# Reworking a Nanobody Against a CsbD Family Protein, Change by Change

Target, a bacterial CsbD family protein (possibly one domain of it): MGTTPNRLETHWPLLRSRILQEWKRLSADDLDRTGMQFDQLVHLIRTRYGGRVEIIQEAAIRDALNRILQEIET

Starting binder, a 113-residue nanobody: QVQLQESGGGLVQPGGSLRLSCAASGTTSSFNFMGWYRQAPGKERELVASIAYGGNTVYAESVEGRFTISRDNVKNTLYLQMNSLKPEDTAMYYCRDIFHDSWGQGTQVTVSS

## The site

Residues are numbered sequentially along each chain as shown, not by an antibody scheme. Structures and outcomes alike come from computer prediction; nothing here has been tested at the bench.

The binder sits on a surface built from target helices and the loops between them. Its middle is greasy and aromatic: W23, I45, Y49, I56, A60, I61 and A64. Around that lie charged residues, among them R18, E22, R25, E54, D63, R67 and E71.

In the starting design, CDR3 supplies F99, which lies against W23, Y49, A60, I61 and A64. Beside it, D101 forms a salt bridge with R25, R96 forms one with E54, and H100 rests on E22. CDR1 adds F33 on I56 and A60, and N32 on A64 and R67. CDR2 adds A52 on A60, Y53 on R67, V58 on I55 and Q57, and a hydrogen bond from the backbone of G54 to D63.

## F99W

Problem: F99, in the binder's CDR3, packs on target residues W23, Y49, A60, I61 and A64. What happens when this ring becomes the larger one of tryptophan?

Solution: Predicted affinity is essentially unchanged, so the starting design remains the best design so far. W99 reaches I45 and I56 and its backbone hydrogen-bonds to Y49, but it leaves A64. Nearby, binder F31 now packs on A64, R67 and I68, while N32 loses A64 and R67. Gains and losses may simply offset each other.

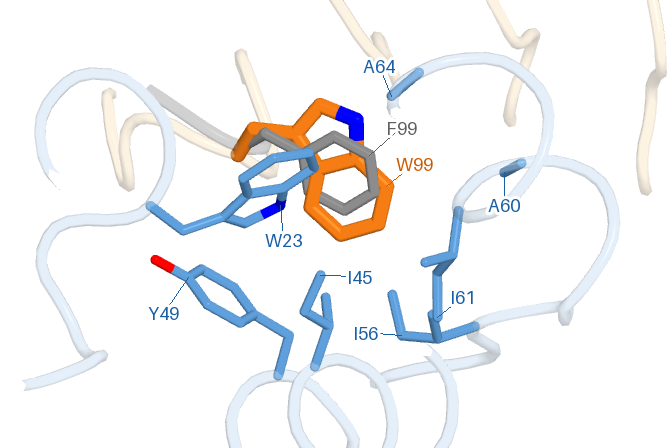
Close-up of F99W with the old side chain in gray, the new one in orange and target residues W23, I45, Y49, I56, A60, I61 and A64 in blue. These views use one predicted model apiece and draw its polar contacts as dashes; only those that persist from model to model count as bonds in the text.

## Y53T

Problem: Y53, in CDR2, lays its ring against target R67. Can the small, polar threonine take its place?

Solution: Predicted affinity decreases, and the change is dropped. The model does not place T53 firmly enough for its contacts to be read. Threonine has no aromatic ring to cover R67, which is a likely reason for the loss.

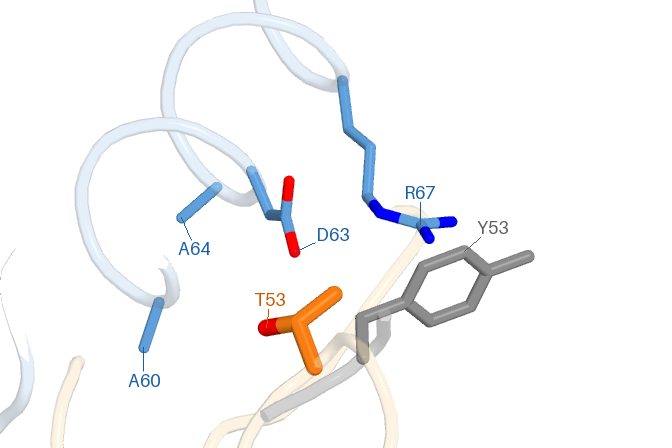
Close-up of Y53T with target residues A60, D63, A64 and R67.

## A52F and I98V

Problem: Two changes come together. A52, in CDR2, packs on target A60, and I98, in CDR3, just grazes Y49 and I56. Does a bulky ring at 52 work alongside a slightly trimmed side chain at 98?

Solution: This candidate loses predicted affinity, and the starting design is kept. Neither new residue is placed with confidence. Phenylalanine may be too large for the space alanine fills, but the pair was changed at once, so the blame cannot be assigned.

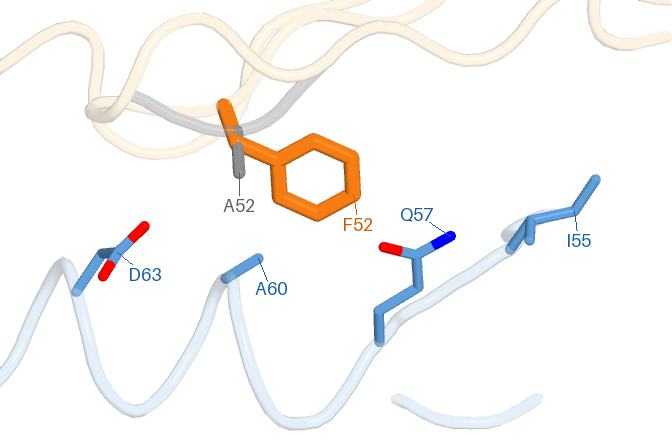
Close-up of A52F with target residues I55, Q57, A60 and D63.

## S29K

Problem: S29, in CDR1, only skims target E22. Would a long, positively charged lysine find more to do there?

Solution: There is no real shift in predicted affinity, and the best design so far stands. K29 makes no more than glancing contact with R67. That fits a flat result: little contact before, little after.

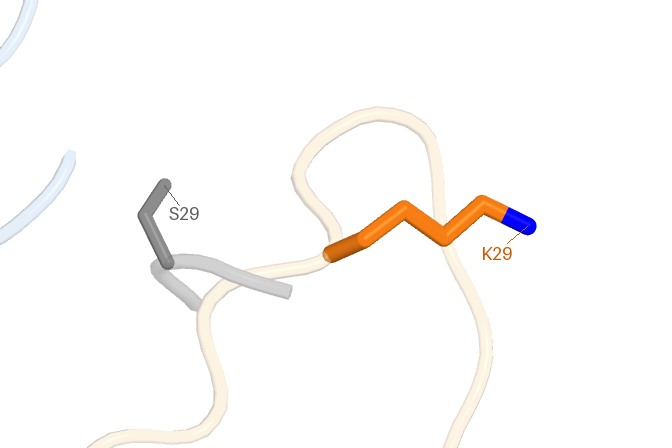
Close-up of S29K, with the old binder laid onto the new pose and no target residue close enough to be drawn.

## N56D and D101Y

Problem: N56, in CDR2, lightly touches target Q57 and A59. D101, in CDR3, holds a salt bridge with R25. What if the first gains a negative charge while the second trades its charge for a ring?

Solution: Predicted affinity decreases sharply, and neither change is carried forward. No contacts can be read with confidence for D56 or Y101. Tyrosine cannot replace aspartate's charge opposite R25, which probably contributes, though this pairing cannot separate the two effects.

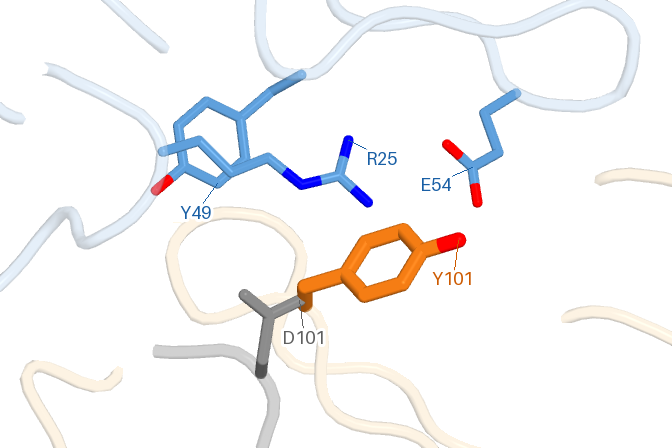
Close-up of D101Y with target residues R25, Y49 and E54.

## F99I

Problem: Back at F99, with its ring on W23, Y49, A60, I61 and A64, does the site need an aromatic residue, or will a branched greasy one do?

Solution: Predicted affinity holds level, and F99 stays. The whole pose shifts. I99 packs only on W23, while its backbone hydrogen-bonds to the backbone of K24 and to Y49. Elsewhere the binder gains F31 on I68, F33 on A64 and a hydrogen bond from S50 to the backbone of I55, but loses the N32 contacts and A52 on A60. These new contacts may make up for the missing ring.

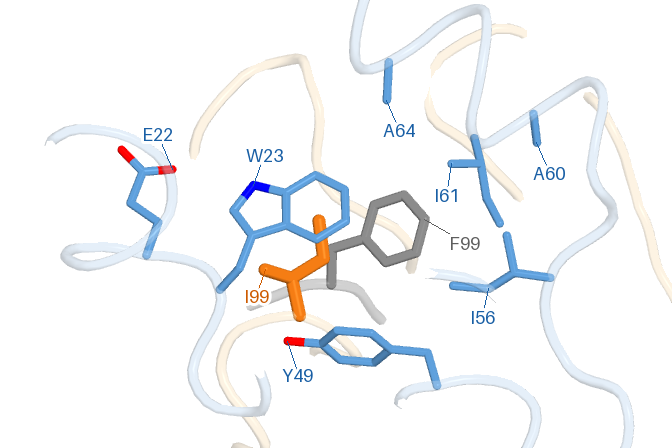
Close-up of F99I with target residues E22, W23, Y49, I56, A60, I61 and A64.

## Y53E

Problem: Y53 packs on target R67, a positively charged residue. Could a negatively charged glutamate serve better than the ring?

Solution: Predicted affinity decreases, and Y53 is retained. E53 has no reliable placement, so no salt bridge can be claimed. As with threonine, the aromatic ring is gone, and opposite charge does not appear to make up for it.

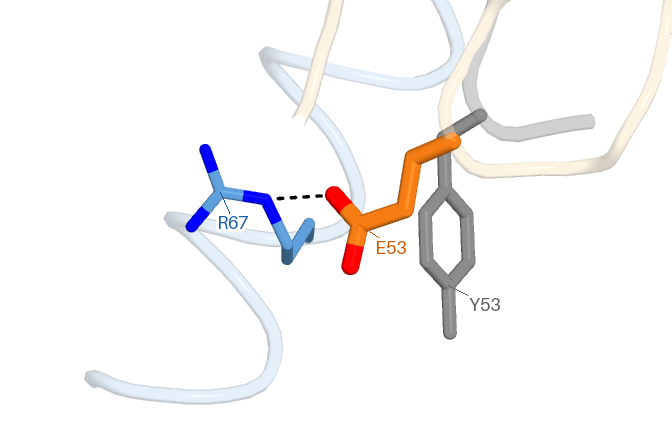
Close-up of Y53E with target residue R67.

## N32E and A52D

Problem: N32, in CDR1, packs on target A64 and hydrogen-bonds to R67. A52, in CDR2, packs on A60. What do two new negative charges do here?

Solution: The candidate falls in predicted affinity, leaving the starting design in place. Neither acid is positioned confidently. A charge at 52 would suit the greasy surface of A60 poorly, which may be part of the cause, but the two changes are not separated.

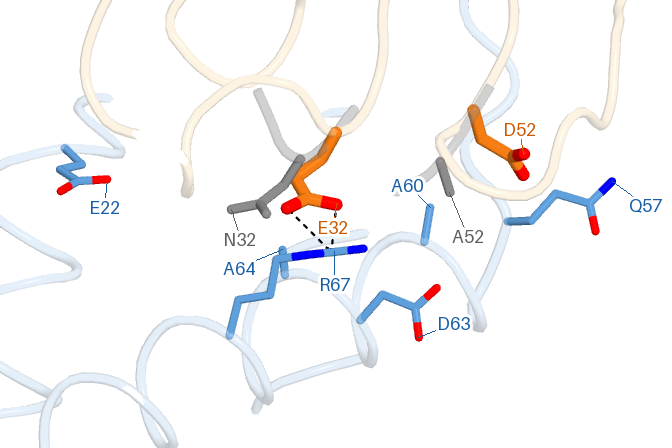
Close-up of N32E and A52D with target residues E22, Q57, A60, D63, A64 and R67.

## F31A and F99W

Problem: F31, in CDR1, barely reaches target R67, while F99 packs on W23, Y49, A60, I61 and A64. What if the first shrinks to alanine as the second grows to tryptophan?

Solution: Predicted affinity increases by a wide margin, and this candidate becomes the best design so far. A31 packs on A64 and I68. W99 packs on E22, W23, Y49, I56 and I61, and its backbone hydrogen-bonds to Y49. S29 now bonds to E22 and S30 to E71, while the N32 contacts disappear. F99W alone left the prediction flat, so the smaller residue at 31 may be what lets the tryptophan pay off.

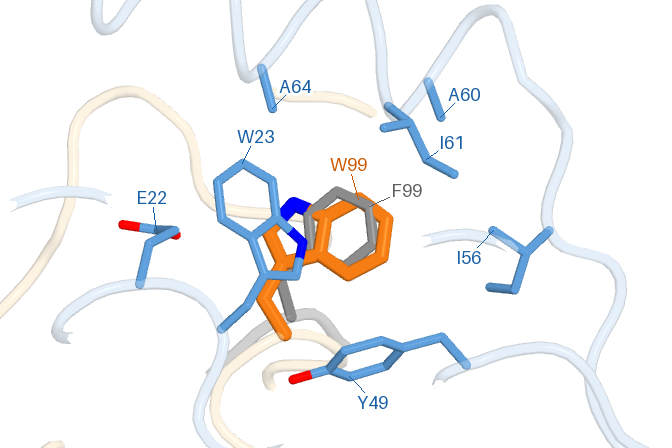
Close-up of F99W, from the candidate that also carries F31A, with target residues E22, W23, Y49, I56, A60, I61 and A64.

## S30I and W99Q

Problem: S30, in CDR1, hydrogen-bonds to target E71, and W99 packs on E22, W23, Y49, I56 and I61. What follows if the serine turns greasy and the tryptophan turns polar?

Solution: Predicted affinity drops steeply, and both changes are discarded. I30 finds no lasting partner, and Q99 keeps only W23. N32 regains A64 and R67, but A31 loses A64 and I68. Glutamine offers the aromatic pocket far less greasy surface, a probable factor, though S30I may share the blame.

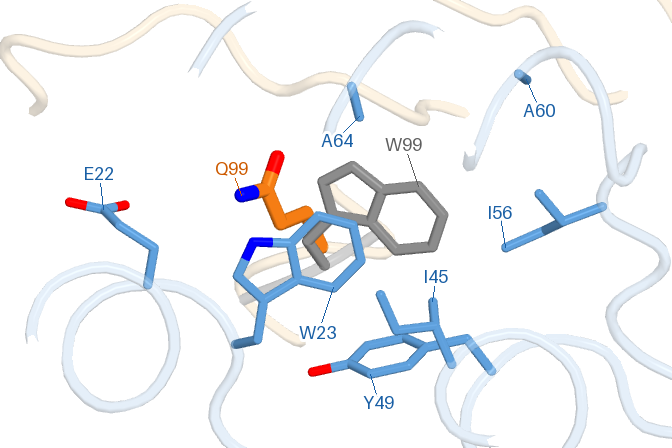
Close-up of W99Q with target residues E22, W23, I45, Y49, I56, A60 and A64.

## F33Y and D101Y

Problem: F33, in CDR1, packs on target I56 and A60, and D101 pairs with R25. How does the interface respond when both become tyrosine?

Solution: A large loss of predicted affinity follows, and the best design so far is untouched. Y33 keeps the contacts of F33. Y101 packs on R25 and Y49, but the salt bridge is gone. That lost charge pairing is the likelier cause, although F33Y is not cleared.

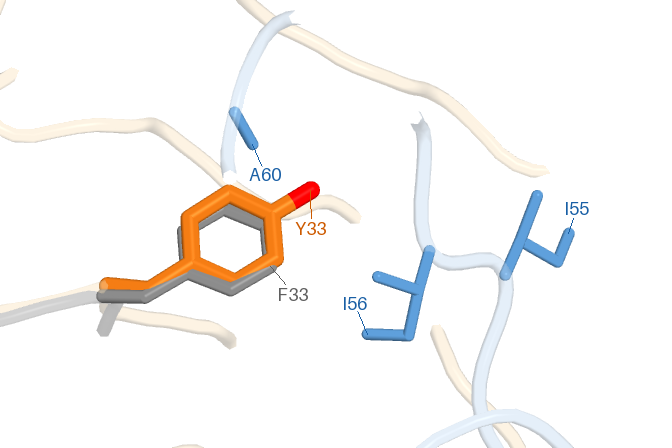
Close-up of F33Y with target residues I55, I56 and A60.

## V58D

Problem: V58, in CDR2, packs on target I55 and Q57. Can a charged aspartate stand in for this small greasy side chain?

Solution: The prediction barely moves, so V58 stays. D58 gives up the packing and hydrogen-bonds to Q57 instead. One modest contact seems to replace another.

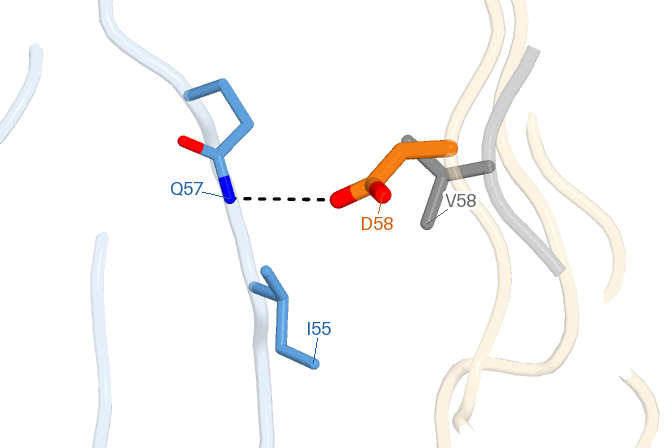
Close-up of V58D with target residues I55 and Q57.

## D101Q

Problem: D101 holds its salt bridge with target R25. Is hydrogen bonding enough at this spot, without the charge?

Solution: Predicted affinity decreases greatly, and D101 remains. Q101 does hydrogen-bond to R25, and packs on R25 and Y49. W99 even gains A60 and A64, while S29 loses R18 and V58 loses I55. With only this residue changed, the missing negative charge is the simplest explanation.

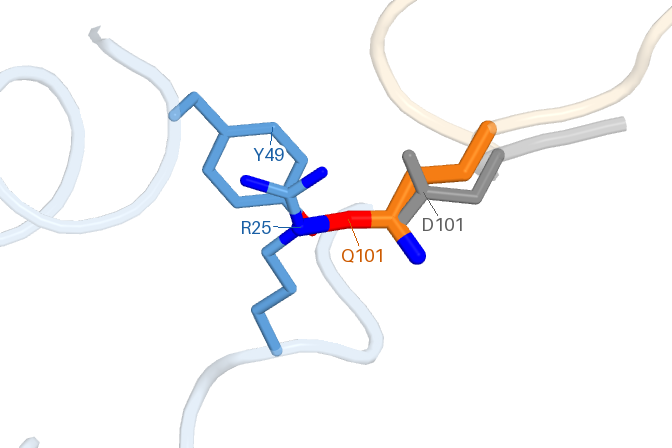
Close-up of D101Q with target residues R25 and Y49.

## A31Y and D101H

Problem: A31 packs on target A64 and I68, and D101 pairs with R25. What if a large ring goes in at 31 and histidine at 101?

Solution: The candidate is predicted to bind far more weakly, and it is set aside. Neither new side chain has a dependable position. Histidine lacks the negative charge that R25 attracts, which fits the other losses at 101, but the part played by A31Y stays unknown.

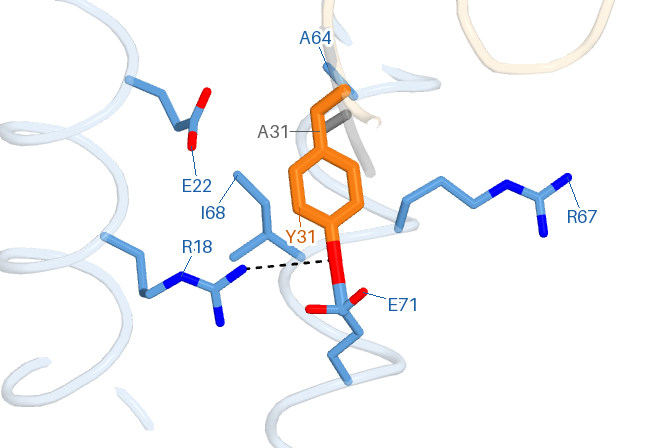
Close-up of A31Y with target residues R18, E22, A64, R67, I68 and E71.

## W99F

Problem: W99 packs on target E22, W23, Y49, I56 and I61. With A31 in place, would phenylalanine do just as well?

Solution: Predicted affinity decreases by a large step, and W99 is kept. F99 holds W23, Y49 and I56 and the backbone bond to Y49, but loses E22 and I61. The smaller ring covers less of the surface, a plausible cause. This candidate is also the starting design with F31A alone, so neither half of the earlier pair matches the two together.

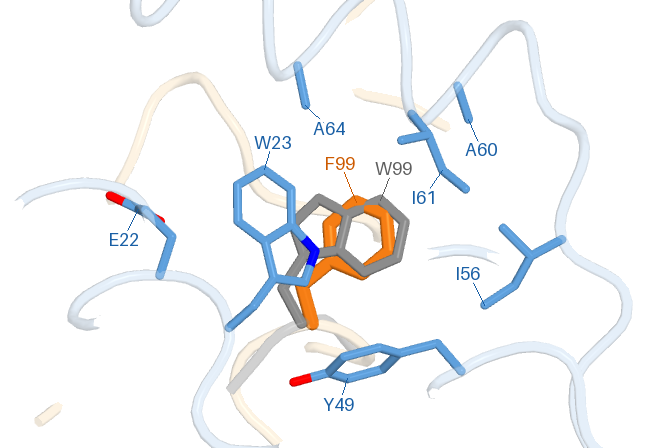
Close-up of W99F with target residues E22, W23, Y49, I56, A60, I61 and A64.

## Y53S and I98Y

Problem: Y53 packs on target R67, while I98 brushes Y49, E54 and I56. Can a ring at 98 make up for losing the one at 53?

Solution: Predicted affinity decreases, and the best design so far carries on. S53 meets R67 only through a backbone hydrogen bond, and Y98 packs on E54 and I56. V58 loses I55, and H100 loses its bond to the backbone of Q21. The missing ring at 53 again fits the loss, but I98Y may contribute.

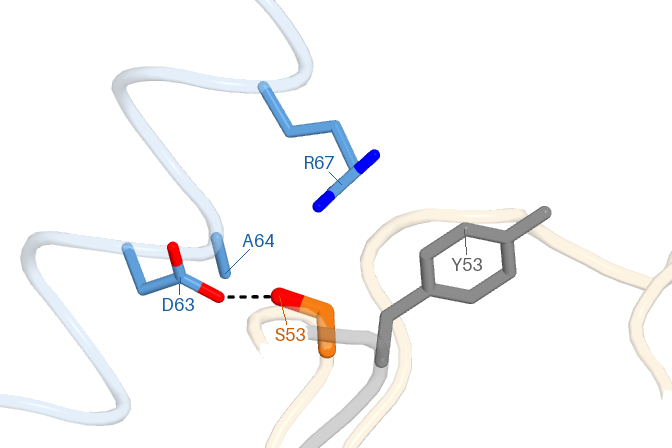
Close-up of Y53S with target residues D63, A64 and R67.

## A31R and R96H

Problem: A31 packs on target A64 and I68. R96, in CDR3, forms a salt bridge with E54 despite lying near the like-charged R25. What happens with a long, charged side chain at 31 and histidine at 96?

Solution: Predicted affinity plunges, and neither change survives. R31 settles on nothing, H96 hardly meets E54, and S29 and S30 lose their hydrogen bonds. W99 gains I45 and A60, without rescuing the candidate. A weakened charge pairing with E54 may matter, but the two changes cannot be told apart.

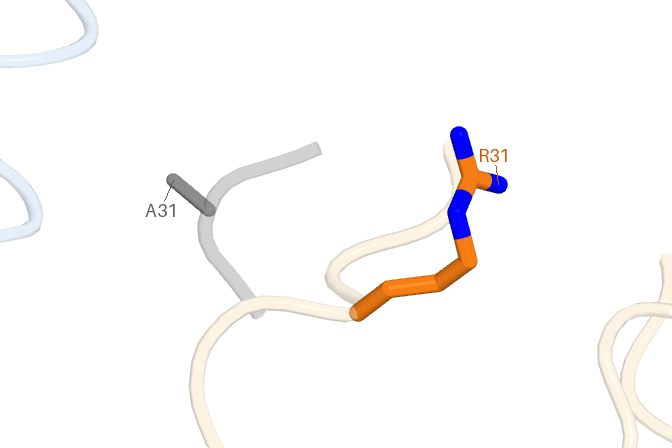
Close-up of A31R, with the old binder laid onto the new pose and no target residue close enough to be drawn.

## H100Q

Problem: H100, in CDR3, hydrogen-bonds to the backbone of target Q21 and packs on E22. How does glutamine, polar but without a ring, compare?

Solution: Predicted affinity increases, and H100Q joins the best design so far. The side chain of Q100 hydrogen-bonds to the backbone of both Q21 and E22, and D101 now packs on R25 as well. The extra hydrogen bond is a reasonable explanation.

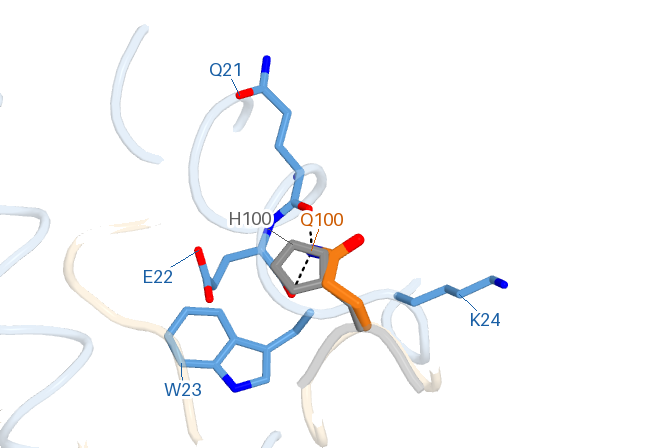
Close-up of H100Q with target residues Q21, E22, W23 and K24.

## T28I and G54S

Problem: T28, in CDR1, has no steady target contact, and the backbone of G54, in CDR2, hydrogen-bonds to D63. Does a greasy residue at 28 help, with a side chain added at 54?

Solution: Predicted affinity stays about where it was, and neither change is adopted. I28 still touches nothing steadily, and S54 bonds to D63 through its side chain rather than its backbone. One hydrogen bond replacing another fits the level outcome.

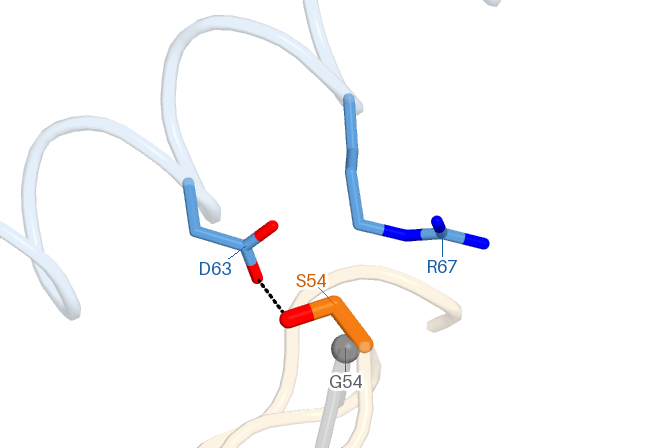
Close-up of G54S with target residues D63 and R67.

## The overall best design

The best design overall carries F31A, F99W and H100Q, and its predicted affinity is far above that of the starting design: QVQLQESGGGLVQPGGSLRLSCAASGTTSSANFMGWYRQAPGKERELVASIAYGGNTVYAESVEGRFTISRDNVKNTLYLQMNSLKPEDTAMYYCRDIWQDSWGQGTQVTVSS

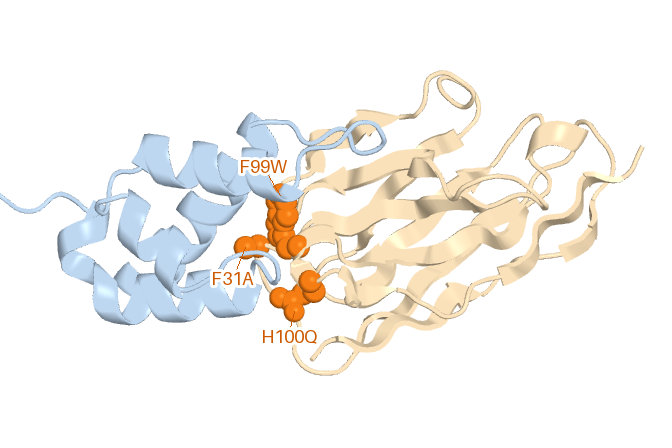
The whole final complex, with the target in pale blue, the binder in pale orange and the side chains that differ from the start as orange spheres.

## What this target wants from a binder

The predictions favor a large aromatic residue at binder position 99, set against target W23, Y49, I56 and I61. Tryptophan stands out only with alanine at 31; beside F31, tryptophan, phenylalanine and isoleucine come out level. Larger residues at 31 appear only in losing pairs, so avoiding them is sensible but not proven.

Position 101 calls for a negative charge facing R25. Glutamine alone costs a great deal there, and tyrosine and histidine appear only in candidates that also fall far. Position 53 favors tyrosine over R67: threonine and glutamate each lose on their own, and serine loses in a pair. At 100, glutamine is preferred to histidine, probably for its reach to the backbone of Q21 and E22.

Other advice is more tentative. Keeping R96 near E54, F33 on I56 and A60, and a small, uncharged residue at 52 is prudent, but changes there were tried only in pairs. Position 58 accepts either valine or aspartate, and 54 tolerates serine, at least alongside T28I. S29K was neutral in the starting design, but it was not retried after S29 gained its hydrogen bonds to R18 and E22.

In short, the predictions favor filling the aromatic center with a tryptophan that has room beside it, answering R25 with a negative charge, and covering R67 with a ring.